Designing a nanobody against a tetratricopeptide repeat protein

A proline in a short loop between two helices marks this site on a tetratricopeptide repeat protein from Chloroflexota. The binder is a 112-residue nanobody. All structures and binding outcomes here are computed predictions, and none comes from an experiment.

Target sequence: MSNKNTEWETHFQEGNSLANAGKHHNAIECFELVIDINPAHNLSWNNIGVAMICLGKYQDALPNFDRAIKIEPNYKEAYHNRGLALMETGQLQEALKDLSKSIELDDTYWSAYRHRSILYQMLKKTDESFQDYLRAKNLESKKP

Starting nanobody: EVQLVESGGGLVQAGGSLRLSCVASGIDISDDTMAWYRQPPGNERDWVATIKGSTLKYADSVKGRFTVSRDNAKNTLYLQMNSLEPEDTATYYCWDDPYIIWGQGTLVTVSS

This is the structural model for those sequences.
């Protein structure tokens, strides 16, 4: 069996391993090596943004999700993750657009419903918050 | 109005050569990181080659056969494809990193 990992794929795998271990600075360095080689690798742009969220650098995360989305406009996770960063920077209407877009792309994406429920509570929209909470809970119980 | 327009694709027999061009308008590509990607029929877009400054990187599947280059005076990126194989059949796209734009693509068909 041949090893099919290319140089950038190896960096991507290492970046994911470091992110899972909570080593977010080191993970970002690995994902940056990926985009130096394969600059339109939308997963790496997204994962830089996620690592920045984990470091509490919410504003710095936003441009990375912007790139991931511009490369692939149907990338539901990038919309979800940008929505989270927008919530933390106080851009609540933009966050609502992003979380709603993530749900439009996949209406079984229970994490996006959960976070939009929290966002609706921040917007003082209690009924909408509760409906999204119920939807997320129902979807989560149906998925293994 | 920023555009990348690829050309030079066509039908070629295995073992043959083609030179693809990507002409940029509305932007100056002289210092940009740029790349070539390809989408085989019915498959996802795959990375082929990147030019960043003087650094050139290639996918393992094309290394030694393909050469990326840039002519700043013509604002044009090139992909020289030698020793073509049927597996190289794809639509080829150029990509400009700072502007985050794709070209329209040019089809390369390699017959056995």

Numbering runs sequentially along each chain, without an antibody scheme. At the start, binder Ala35, Trp95 and Asp97 surround that proline, target Pro39, while framework residues Tyr37 and Trp47 hydrogen-bond to its neighbours. Each design is built on and compared with the best so far, called the parent. All substitutions are in the binder.

Does Asp97Glu lose or gain affinity relative to the parent? It is predicted to lose affinity. In CDR3, Asp97 rests against target Pro39 and holds target Arg67 through a salt bridge and a backbone hydrogen bond. Glutamate keeps the packing and salt bridge but loses the hydrogen bond, perhaps because its extra methylene shifts the loop.

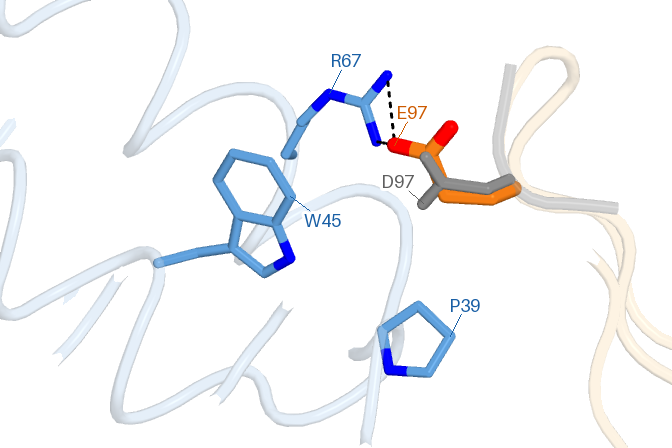
Asp97Glu, with the old side chain gray, the new one orange, and target Pro39, Trp45 and Arg67 blue. Throughout, dashed lines are the polar contacts of just the one model drawn; the text follows the consensus of the predictions, so the two can differ.

Is Thr50Asn likely to reinforce the interaction? No, it is predicted to undermine it severely. Thr50 in CDR2 hydrogen-bonds to the backbone of target Ile37. The variant has no reliable modelled pose, so it is only an inference that asparagine, although also polar, cannot reproduce that geometry.

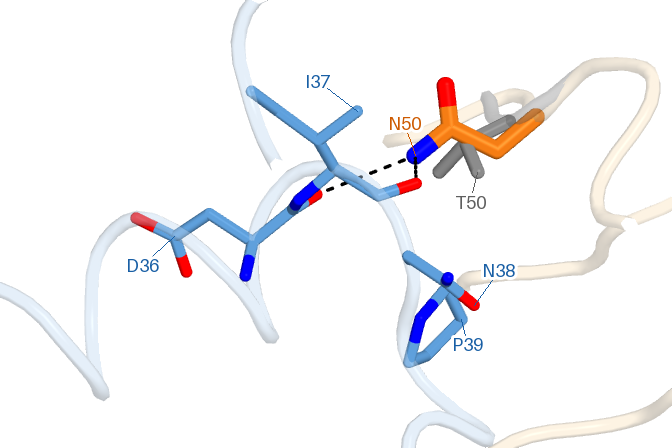
Thr50Asn beside target Asp36, Ile37, Asn38 and Pro39.

What effect does Asp97Arg have on binding? A very unfavourable one: predicted binding suffers greatly. No convincing complex emerges. A long, positive side chain replaces the partner of target Arg67, so repulsion and crowding are both plausible.

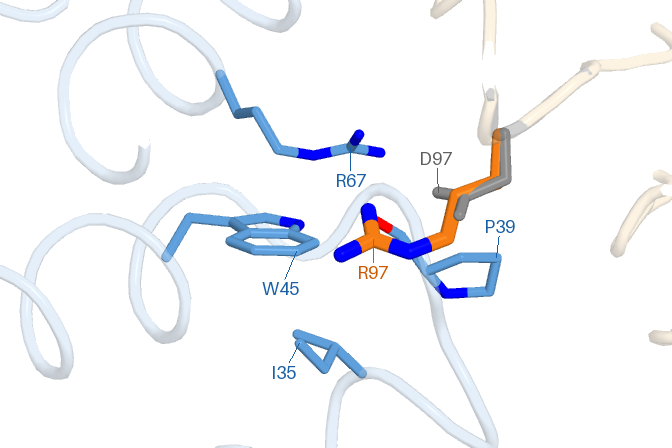
Asp97Arg laid onto the parent's pose, near target Pro39, Trp45 and Arg67.

Is affinity lost or gained with Lys57His+Asp97Asn? Predicted affinity rises, and this design becomes the parent. In CDR2, Lys57's salt bridge to target Glu7 gives way to histidine packing against target Ile37. Asn97, similar in size to aspartate, keeps the packing and backbone bond, and replaces the salt bridge to target Arg67 with a hydrogen bond. Binder Thr33 also comes to touch target Pro39. Neither substitution can be credited alone.

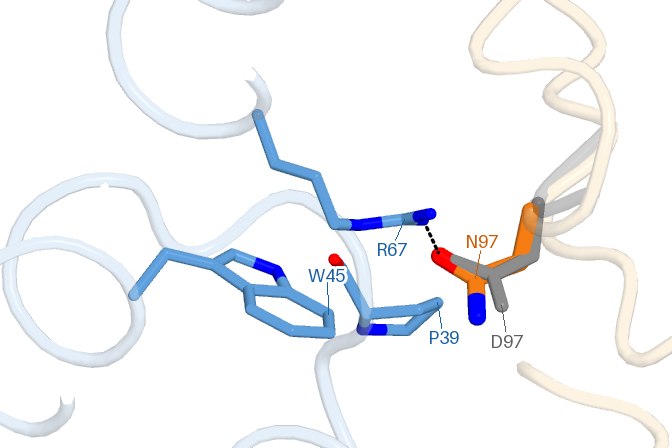
Asp97Asn with target Pro39, Trp45 and Arg67.

Should Thr33Phe+Thr50Phe strengthen the interaction? No, it is expected to weaken it greatly. The threonines meet target Pro39 and the Ile37 backbone, and the variant cannot be placed with confidence. Two aromatic rings may be too bulky here, though either alone could be responsible.

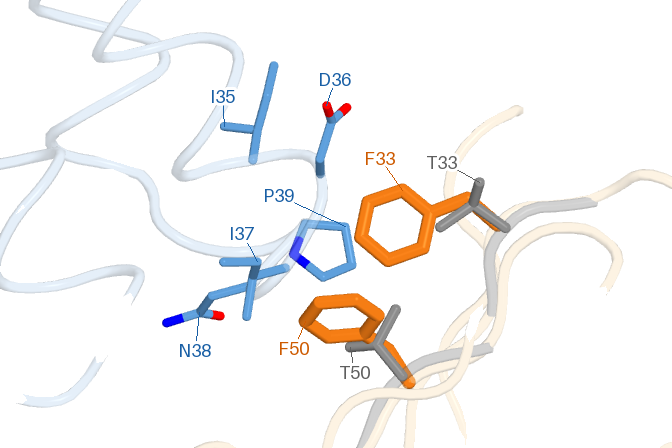
Thr33Phe+Thr50Phe laid onto the parent's pose, along target Ile35 to Pro39.

How does Thr33Gln+Pro98Ala affect binding? Favourably: modelled binding improves, and both substitutions are carried forward. In CDR1, Gln33 still lies against target Pro39, and its longer, amide-tipped side chain adds hydrogen bonds to the backbone of target Ile35 and Asp36. Binder position 98 only grazes target Arg67 before and after, but removing proline could relax CDR3, so the credit stays unassigned.

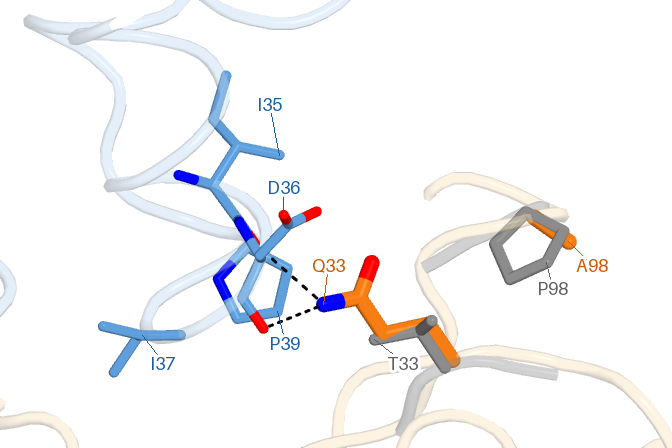
Thr33Gln+Pro98Ala with target Ile35, Asp36, Ile37 and Pro39.

Does Gln33Arg+Tyr99Ser lose or gain affinity? Neither: predicted affinity is about the same, and the parent stays. Arg33 gives up the backbone bond to target Ile35 and forms a salt bridge with target Asp36, while binder Lys52 loses its own bridge to that residue. One charge pair may simply replace another. Tyr99 only brushes target Lys70, and serine makes no lasting contact.

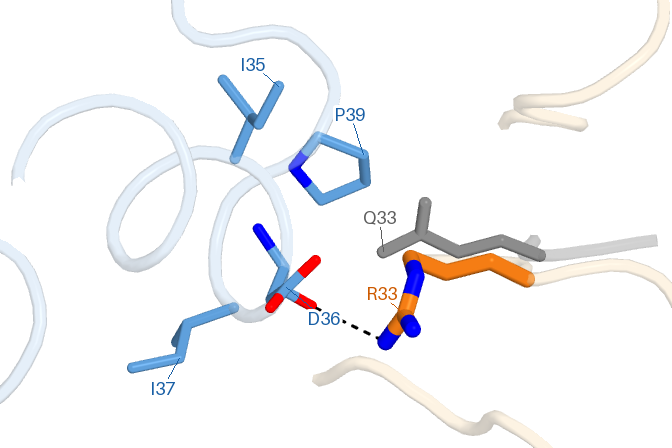
Gln33Arg near target Ile35, Asp36, Ile37 and Pro39.

Is the interaction likely to be reinforced by Asn97Gln? No, the prediction is a weaker one. Glutamine retains the contact with target Pro39 and the backbone bond to target Arg67, but loses the other hydrogen bond to that arginine. As with glutamate, one extra methylene seems to spoil the fit.

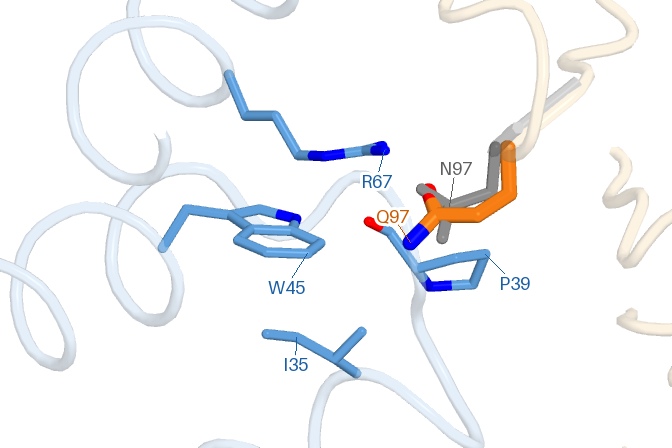
Asn97Gln beside target Pro39, Trp45 and Arg67.

What does Lys52Arg+Asn97Leu do to binding? Computed binding suffers badly. Arg52 preserves the salt bridge to target Asp36. Leu97, whose side chain cannot hydrogen-bond, leaves target Pro39 and Arg67 for target Trp45. Binder Gln33 also loses Pro39, although binder Tyr99 gains a backbone bond to target Lys70. The contacts point toward position 97 without isolating it.

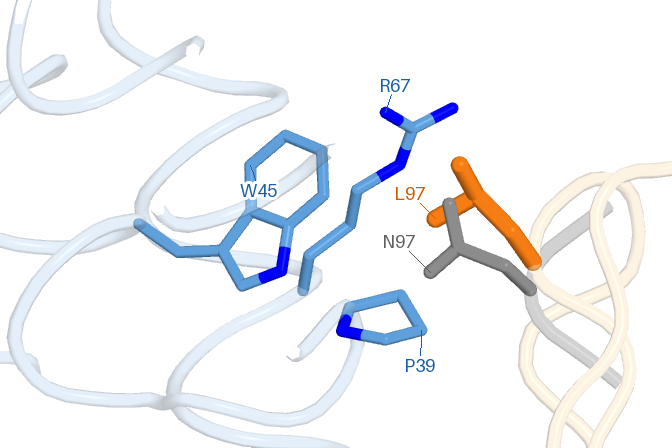
Asn97Leu among target Pro39, Trp45 and Arg67.

Does affinity fall or rise with Gln33Thr+Asn97Asp? It is predicted to stay about level, so the parent is kept. Both positions revert: Thr33 drops the bonds to the target backbone, and Asp97 regains its salt bridge with target Arg67. These effects may cancel, or both may be small. This design differs from the start only by His57 and Ala98, suggesting that one or both contribute to the earlier gains.

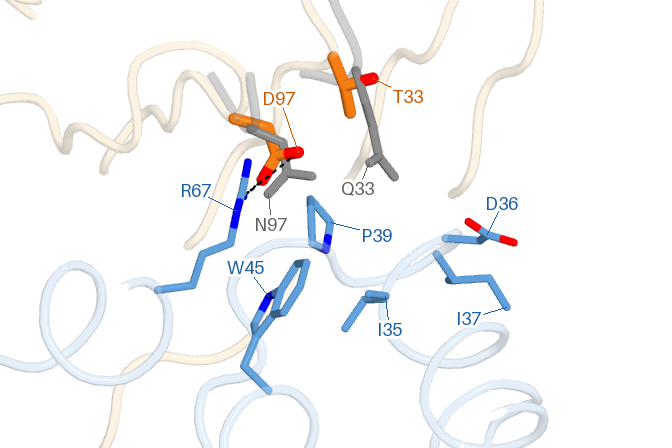
Gln33Thr+Asn97Asp with target Ile35, Asp36, Pro39 and Arg67.

Would Gln33Ile+Asn97Tyr reinforce the interaction? No, the modelled interaction is far weaker. Ile33 loses the backbone bonds and scarcely reaches target Pro39. Tyr97 spreads over target Pro39, Trp45 and Arg67 but lacks asparagine's side-chain hydrogen bond. Elsewhere, binder Thr50, Tyr99 and Ile100 gain contacts, while Ala35 loses one. Added packing apparently fails to make up for the lost polar bonds.

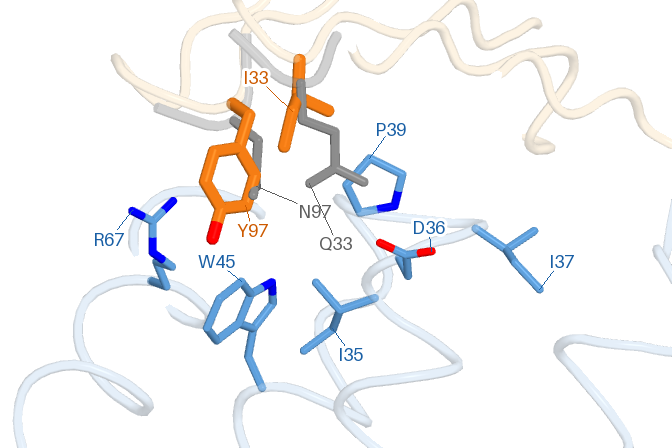
Gln33Ile+Asn97Tyr near target Asp36, Pro39, Trp45 and Arg67.

How does binding respond to Asn97Tyr+Ile100Met? Very unfavourably, by prediction. In the parent, Asn97 bonds to target Arg67, and Ile100 leans on target Arg67 and Lys70. The variant yields no dependable pose to explain the loss. Tyrosine is again a suspect, but methionine is not cleared.

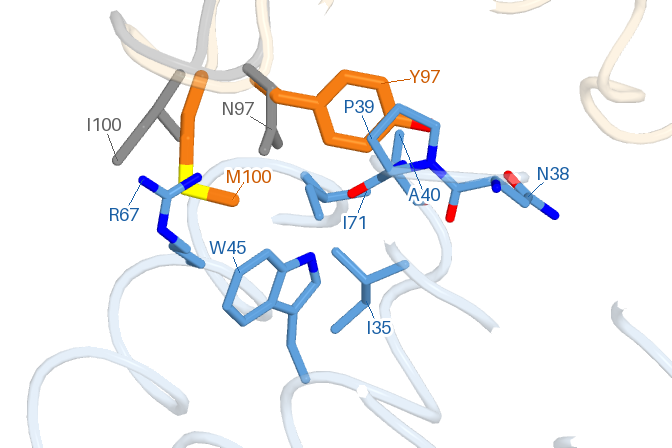
Asn97Tyr+Ile100Met laid onto the parent's pose, near target Pro39, Trp45, Arg67 and Ile71.

Does Ile100Pro lose or gain affinity? It gains predicted affinity and becomes the parent. Proline stays against target Arg67 but releases target Lys70. Meanwhile, binder Trp95 picks up packing with Arg67, and binder Thr50 with target Ile37. Proline's ring restricts the backbone, and may hold CDR3 in a shape that seats the nanobody better.

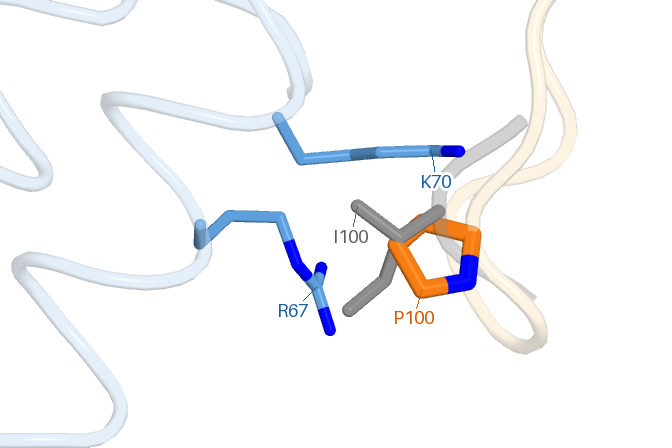
Ile100Pro beside target Arg67 and Lys70.

Is Asn97Ser+Ile101Glu likely to strengthen the interaction? No, it is expected to weaken it. Glu101 forms a salt bridge with target Lys70, which isoleucine hardly reaches, and binder Pro100 now meets that lysine too. The shorter Ser97, however, keeps only the backbone bond to target Arg67, and the packing just gained by binder Thr50 and Trp95 disappears. The new charge pair seems insufficient compensation.

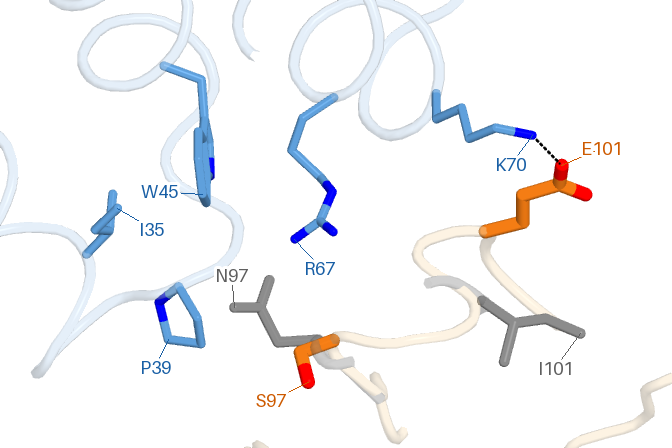
Asn97Ser+Ile101Glu with target Pro39, Arg67 and Lys70.

What is the effect of His57Met+Trp95Met? Predicted binding deteriorates sharply, and no trustworthy pose is found. In the parent, His57 touches target Ile37, while Trp95 spans target Pro39, Ala40, Arg67 and Ile71. A slender methionine probably cannot replace that broad ring, though the two substitutions are not tested separately.

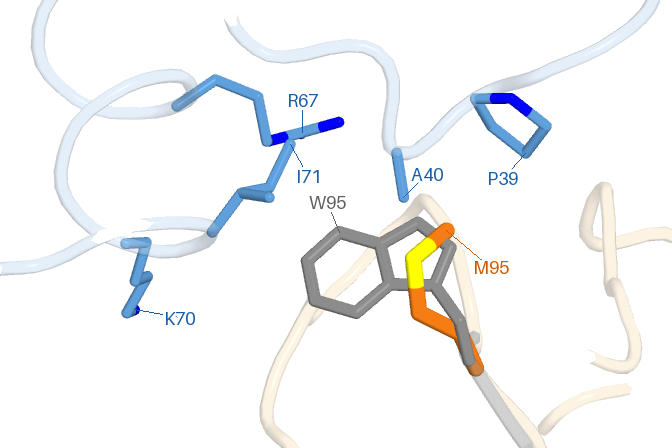
Trp95Met among target Pro39, Ala40, Arg67, Lys70 and Ile71.

The best design overall carries Thr33Gln+Lys57His+Asp97Asn+Pro98Ala+Ile100Pro. It is predicted to bind far better than the start, with a confidently modelled interface.

Final nanobody: EVQLVESGGGLVQAGGSLRLSCVASGIDISDDQMAWYRQPPGNERDWVATIKGSTLHYADSVKGRFTVSRDNAKNTLYLQMNSLEPEDTATYYCWDNAYPIWGQGTLVTVSS

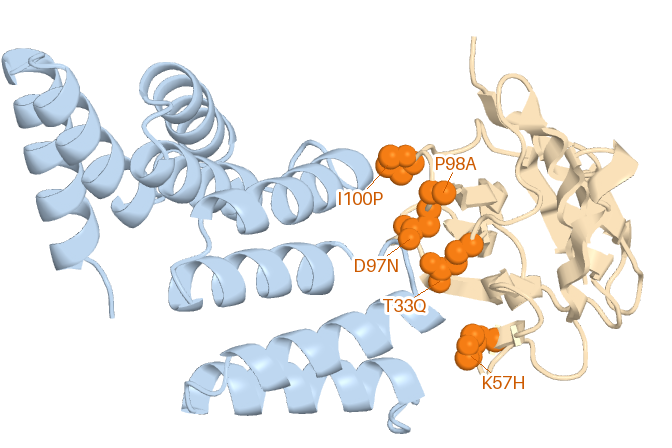
The whole final complex, with the target pale blue, the binder pale orange and side chains that differ from the start as orange spheres.

The predictions favour a binder that surrounds target Pro39, hydrogen-bonds to the nearby backbone and engages target Arg67. On the binder, aromatic Tyr37, Trp47, Trp95 and Trp102 supply much of the packing, though only Trp95 is ever varied. Position 50 does best with its small threonine, and position 97 with asparagine or aspartate, each short and polar enough to hold the arginine in two ways. Proline is favoured at 100. His57 and Ala98 appear useful as a pair, and position 33 accommodates glutamine, threonine or arginine in the combinations tried.

The predictions argue against lengthening residue 97 or making it positive, and against combinations that put large hydrophobic side chains at 33, 50 or 97 or remove Trp95. They give little reason to pursue a new salt bridge at the expense of the contacts around target Pro39 and Arg67.